# Designing a nanobody against desulfoferrodoxin

Target, desulfoferrodoxin: MTQLREVYYCEKCGNVVEVLNEGAPALVCCGVPMEKLEAKTEDASTEKHVPFVQEVEGGVLVKVGQNQAHPMLENHYIKFIEVVRKDKVYRLELKPNDMPEGFFPVKKEDIIEVREWCNLHGFWKS

Starting nanobody, numbered sequentially: QVQLQESGGGLVQTGGSLRLSCKASGRTSSIKVMAWSRQAPGKQREFVASIVLVDDFTYYSGSVKGRFTVSRDNAKETVYLQMNDLKPEDSAVYYCAARVRSGIQDSSEAYPYWGRGTQVTVSS

Structure prediction before any mutation:
Amino acid sequence: MTQLREVYYCEKCGNVVEVLNEGAPALVCCGVPMEKLEAKTEDASTEKHVPFVQEVEGGVLVKVGQNQAHPMLENHYIKFIEVVRKDKVYRLELKPNDMPEGFFPVKKEDIIEVREWCNLHGFWKS
Amino acid sequence: QVQLQESGGGLVQTGGSLRLSCKASGRTSSIKVMAWSRQAPGKQREFVASIVLVDDFTYYSGSVKGRFTVSRDNAKETVYLQMNDLKPEDSAVYYCAARVRSGIQDSSEAYPYWGRGTQVTVSS
Repeated sequence: MTQLREVYYCEKCGNVVEVLNEGAPALVCCGVPMEKLEAKTEDASTEKHVPFVQEVEGGVLVKVGQNQAHPMLENHYIKFIEVVRKDKVYRLELKPNDMPEGFFPVKKEDIIEVREWCNLHGFWKS
Repeated sequence: QVQLQESGGGLVQTGGSLRLSCKASGRTSSIKVMAWSRQAPGKQREFVASIVLVDDFTYYSGSVKGRFTVSRDNAKETVYLQMNDLKPEDSAVYYCAARVRSGIQDSSEAYPYWGRGTQVTVSS
């Protein structure tokens, strides 16, 4: 059984999908079950992935990471940042050479989850 | 297929050090992440550390961060777990695991390949 807002990945083709309506027990891509991405909440010692959330005028600024920006290279970058609230998901889609950060017009107290996906190092949340 | 074989386990005193090795064989070019997990008697298997092979990015559980180090040799077929400042609660069977998918996952279910394990016993 999938759950709303779960993110799945296909190692064979690289498809990344997000569940908008929960359903059947398995998602299949390229003939195999997709991997459910489990978000990590604690940073590694060398590279920062856990999104940092800073309250600012009108909402929040989300940075990956707080003091040192995560790489944004063609083969190593943050593909998206999401801010999840009860009835909305805000998604910032990033490209190589973008800054790994963005503004979201949501009060910090209304945020359920802030998460990001790195194409090499997986799924992370605050 | 990928086969994994751990070695280097043994008996060590509290505060001591031990280095585990994991040699991969078979279709090793498909491996993207190698990891270490451990299981103490009566407990669930617990993630210890991992290394992403394309860029040597390492990730550690909170319980071992600062004490354990993952590395690999130049051949890229062997990974090591250097365990320093060992404590009795580090006693467990240590398993090497590998996956062919991107990203680091803590769950045992994310790793299709496992070694048979090597026992580490830390005496007081």

All structures and binding outcomes here come from computation, not measurement.

## CDR3 and its CDR2 neighbours

Problem: The nanobody mutation D106→E makes a better predicted binder than the starting design. Agree or disagree?

Solution: Agree, and this design becomes the parent for the next mutations. In CDR3, D106 only grazes target K40. Glutamate packs against that lysine, plausibly through its longer reach, and forms a backbone hydrogen bond to target E38. Binder I104 and S107 also gain backbone bonds, while Y59 loses its bond to target E42.

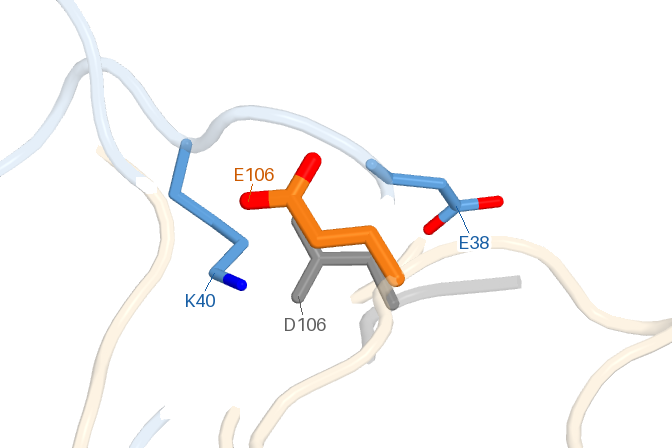
D106→E beside target E38 and K40, with the old side chain gray, the new one orange and target residues blue. Dashes in these pictures mark polar contacts in a single prediction; the discussion ignores those that don't recur across predictions.

Problem: Is predicted binding enhanced by T58→P + R101→T + I104→V?

Solution: No, it is diminished. T101 meets target Y9 but gives up arginine's contacts with target E35 and P33. P58 makes little contact, V104 keeps its backbone bonds, and binder E106 and S107 release target E38. No single mutation can be blamed.

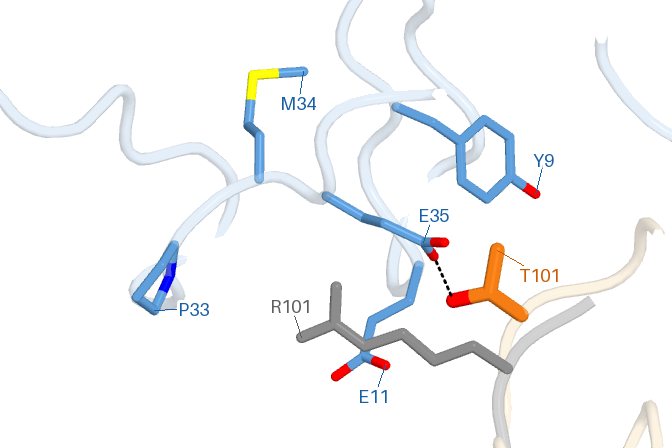
R101→T near target Y9, E11, P33 and E35.

Problem: Would G103→I strengthen the modelled grip?

Solution: No, it stays roughly where it was. Glycine has no side chain to offer, whereas isoleucine lies against target Y9, W117, H121 and G122. Lost hydrogen bonds to target E38 may offset that packing.

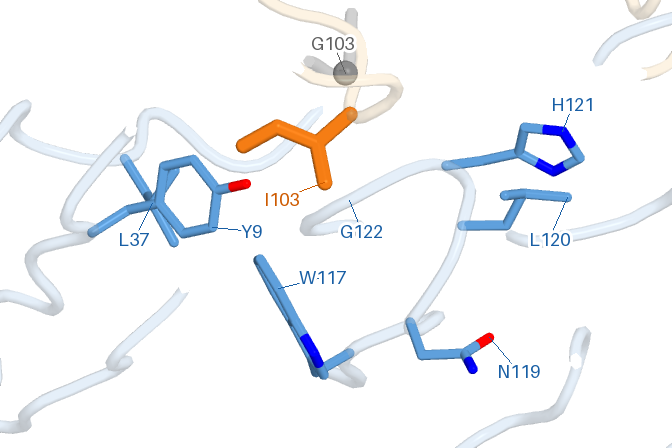
G103→I among target Y9, W117, H121 and G122.

Problem: F57→V + R101→Y + A110→K beats the parent in prediction. Agree or disagree?

Solution: Disagree; it fares far worse, with no reliable bound arrangement. In the parent, CDR2's F57 rests against target A44, E47, H49, H121 and W124. Valine could hardly cover that surface, though the other mutations may contribute.

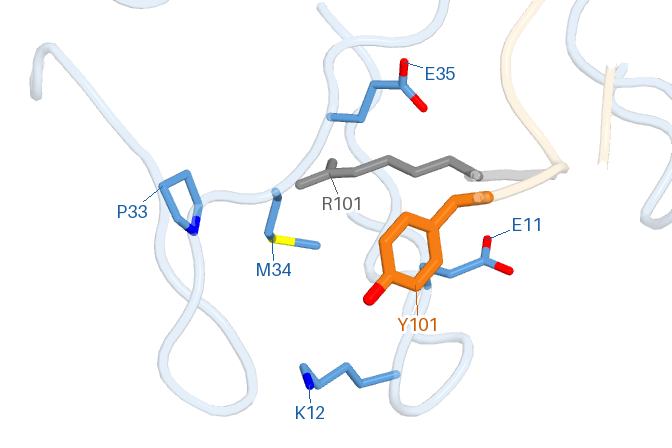
R101→Y laid onto the parent's pose, near target E11, P33 and E35.

Problem: Does D55→Q + I104→Q enhance computed binding?

Solution: No, it falls sharply, and the nanobody cannot be placed with confidence. The parent's D55 hydrogen-bonds to target H121, and its I104 leans on target K40. Glutamine may substitute poorly for the short acid, the hydrophobic side chain, or both.

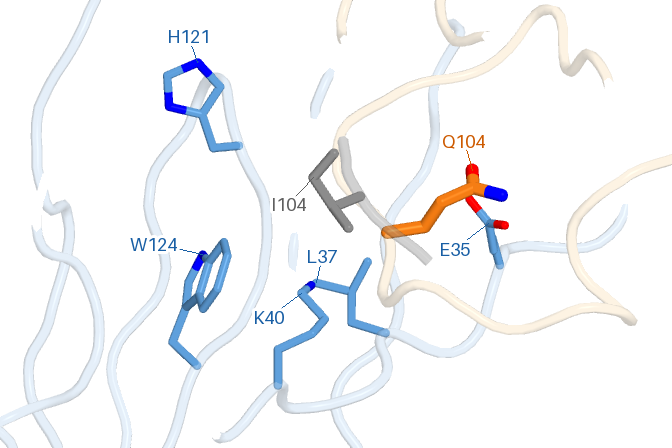
I104→Q laid onto the parent's pose, near target K40, H121 and W124.

## Around target E11, Y9 and W117

Problem: Would P112→R tighten the predicted hold?

Solution: No, it remains about the same. Proline makes no lasting contact, while arginine forms a salt bridge with target E11. The nearby positive charge of target K12 may cancel the benefit.

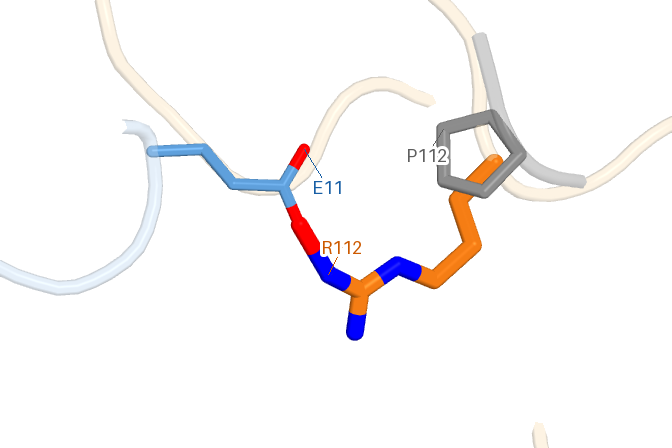
P112→R beside target E11, with the parent laid onto the new pose.

Problem: G103→I + Q105→S + P112→R is expected to outdo the parent. Agree or disagree?

Solution: Agree, and it becomes the parent. I103 covers target Y9 and W117, and R112 pairs with target E11. The smaller S105 keeps a hydrogen bond to target E35 while shedding glutamine's other contacts. The first and last mutations each change little alone, so the gain may come from serine or from the combination.

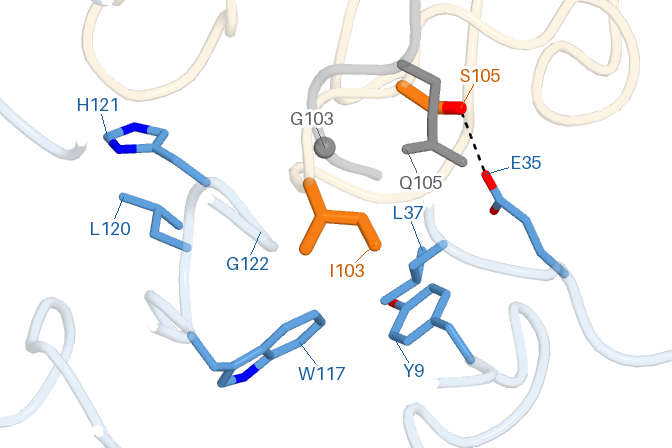
G103→I + Q105→S with target Y9, E35, W117 and H121.

Problem: Is modelled binding enhanced by V100→L?

Solution: No, it is essentially unaltered. Valine merely brushes target E11, and leucine finds no steady partner, so the extra carbon apparently has nothing to do.

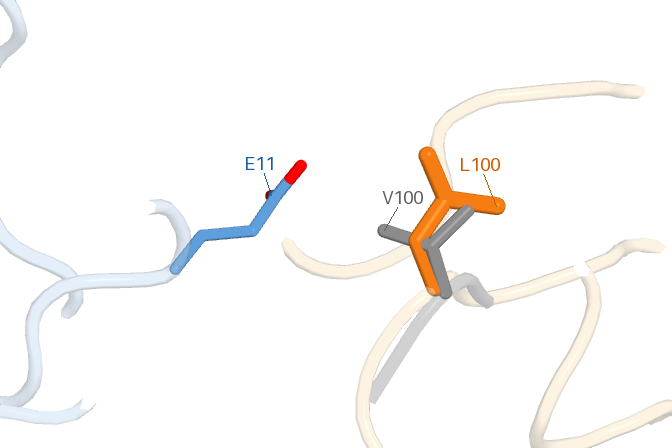
V100→L near target E11.

Problem: Would I103→L + A110→R strengthen the computed grip?

Solution: No, it weakens greatly, although R110 gains a salt bridge with target E35. L103 still meets target Y9 and W117 but loses H121, G122 and the backbone bond to L120. Binder V52 and R101 lose contacts too, suggesting a wider disturbance.

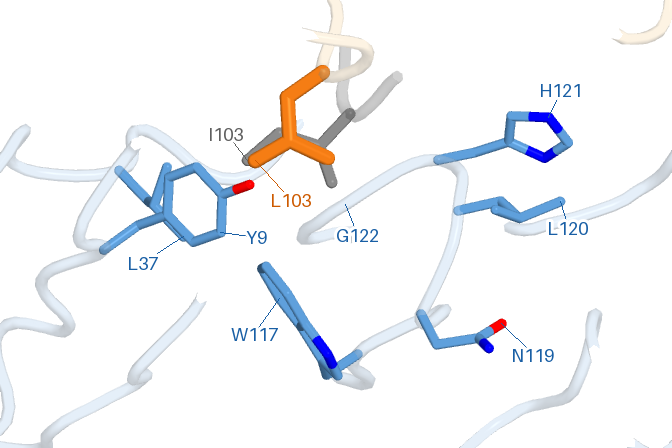
I103→L among target Y9, W117, L120 and H121.

Problem: V52→T + I103→L makes a better predicted binder. Agree or disagree?

Solution: Disagree; it is far worse. Polar threonine scarcely reaches target H121, where valine packs. L103 also leaves that histidine, and binder I104 loses its backbone bond to it. This patch seems sensitive to polarity, side-chain branching or both.

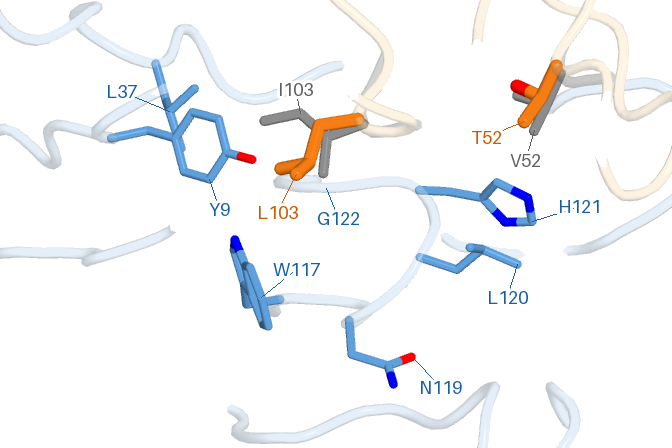
V52→T + I103→L around target H121, Y9 and W117.

Problem: Does I104→V enhance predicted binding?

Solution: No, it hardly changes. Valine, also branched and hydrophobic, preserves the packing against target K40 and the backbone bonds to K40 and H121. That apparently suffices, even though binder I103 loses its bond to target L120.

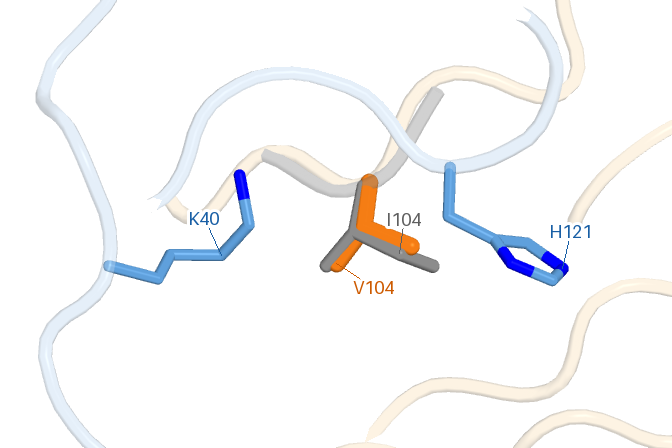
I104→V beside target K40 and H121.

Problem: Would V100→S firm up the modelled grip?

Solution: No, it stays about level. Serine, like valine, only skims target E11. With leucine also tolerated, this side chain seems to matter little to the interface.

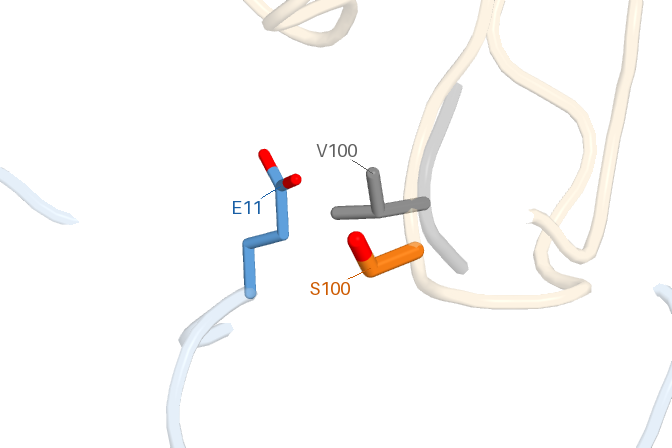
V100→S near target E11.

## The loops facing target E35, L120 and H121

Problem: V54→M + A110→R improves on the parent's computed binding. Agree or disagree?

Solution: Disagree; it is worse. Methionine reaches target L120 and arginine pairs with target E35, but binder S105 loses its own bond to E35, and I103 loses contacts with target L120 and H121. The longer side chains may gain partners at their neighbours' expense.

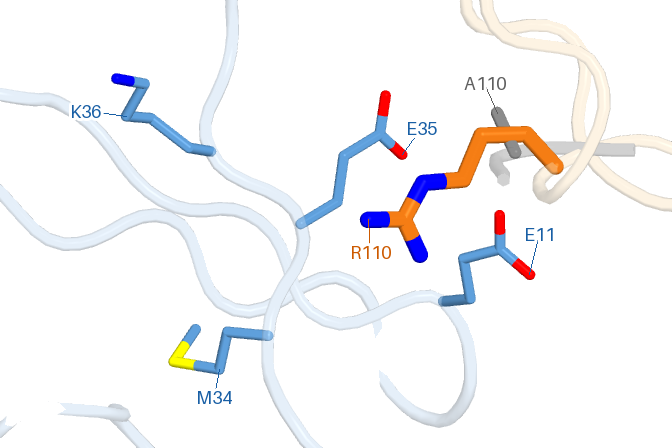
A110→R near target E11 and E35.

Problem: Is predicted binding enhanced by Y59→I + R101→L?

Solution: No, it is greatly diminished. I59 retains tyrosine's partners, target K40 and W124. L101 rests on target K12, abandoning Y9 and E11, and its side chain cannot replace arginine's hydrogen bonds. Binder S102 and I103 lose their bonds to target L120, hinting at trouble in CDR3 without clearing I59.

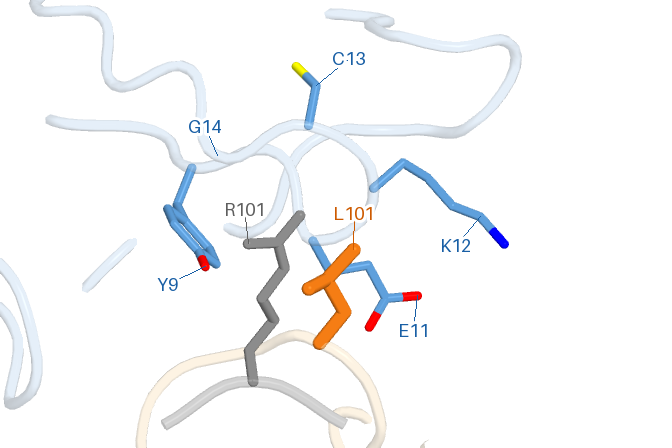
R101→L near target Y9, E11 and K12.

Problem: Would R101→N + I103→L strengthen the expected hold?

Solution: No, it weakens. The shorter asparagine keeps target Y9 but loses E11 and K12, while leucine again lacks the contacts with target H121 and L120. Either loss could be responsible.

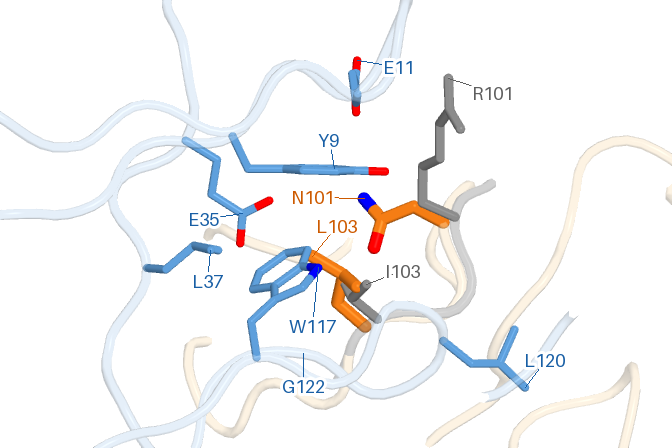
R101→N + I103→L with target Y9, E11, W117 and L120.

Problem: R99→S + V100→L is a better modelled binder than the parent. Agree or disagree?

Solution: Disagree; it is far worse, and no trustworthy complex emerges. Because V100→L alone changes little, suspicion falls on R99→S. Short, neutral serine cannot reproduce arginine's salt bridge with target E35.

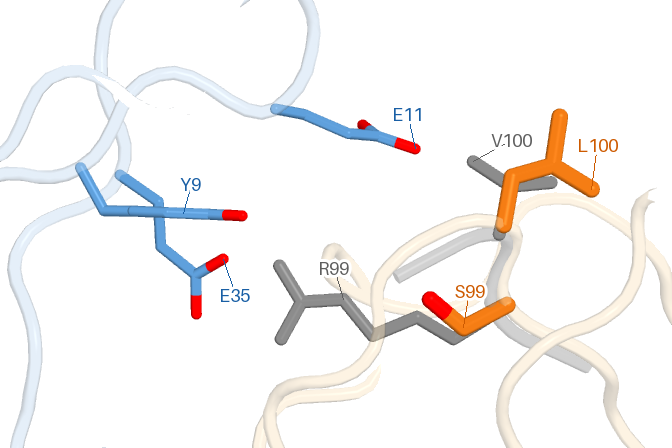
R99→S + V100→L near target Y9, E11 and E35.

Problem: Does T58→P + R101→T enhance computed binding?

Solution: Yes, and this design becomes the parent. Proline settles against target S45 and may stiffen CDR2. T101 keeps the packing against target Y9 and E11 without arginine's hydrogen bonds. Binder I103 loses contacts with target L120 and H121, so contacts alone do not explain the gain. The same pair fares worse alongside I104→V in an earlier parent, suggesting that context matters.

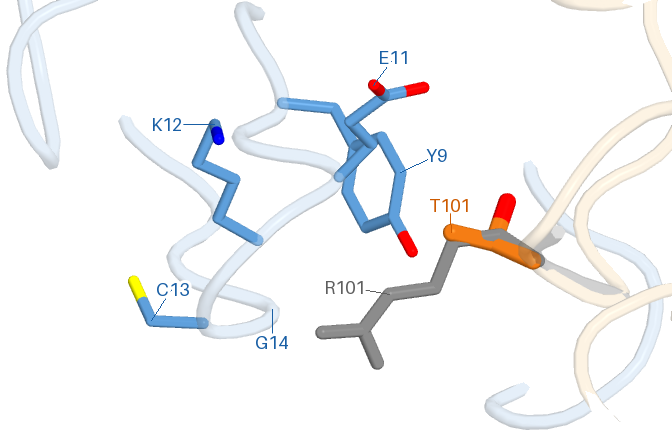
R101→T beside target Y9, E11 and K12.

Problem: Would V52→S + D55→I + Y59→A strengthen the predicted grip?

Solution: No, it weakens severely, leaving no dependable placement. In the parent, V52 and D55 engage target H121, and Y59 lies against target K40 and W124. Removing aspartate might ease repulsion from target E47, but the lost hydrogen bond and smaller packing surfaces probably outweigh that.

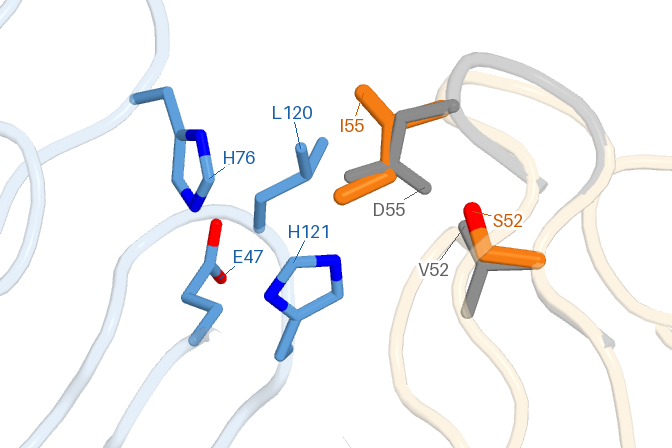
V52→S + D55→I laid onto the parent's pose, near target E47, L120 and H121.

## The whole interface

The best design carries T58→P + R101→T + G103→I + Q105→S + D106→E + P112→R. Its interface is modelled with confidence, and it is predicted to bind far better than the start.

Final sequence: QVQLQESGGGLVQTGGSLRLSCKASGRTSSIKVMAWSRQAPGKQREFVASIVLVDDFPYYSGSVKGRFTVSRDNAKETVYLQMNDLKPEDSAVYYCAARVTSIISESSEAYRYWGRGTQVTVSS

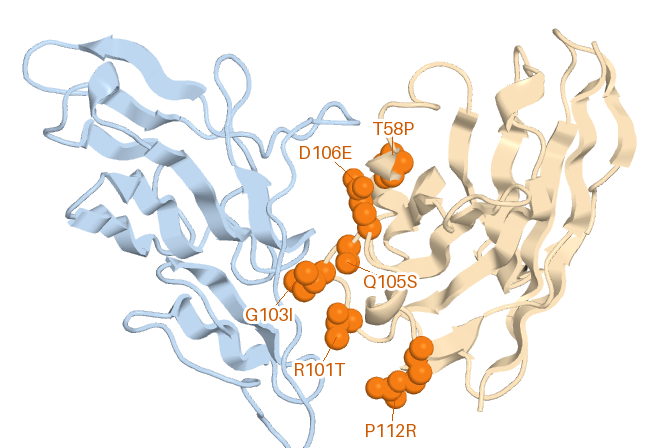
The final complex, with the target pale blue, the binder pale orange and mutated side chains as orange spheres.

The predictions favor a binder that surrounds target H121 with hydrophobic V52, hydrogen-bonding D55, aromatic F57 and the backbone of residue 104, where isoleucine or valine serves. Binder Y59 and I104 cover target K40, and glutamate is preferred to aspartate at 106.

They also favor I103 against target Y9 and W117, a residue at 101 that packs against both target Y9 and E11, and, in this setting, P58 together with T101. The target's acids take charged or polar partners: binder R99 and S105 for E35, and R112 for E11. Binder position 100 is permissive.

The predictions argue against removing R99 or stripping CDR2 of its contacting side chains. Designs containing L103 or R110 also fare consistently worse, although neither mutation appears alone. An added contact, even a salt bridge, has to be weighed against what its neighbours lose.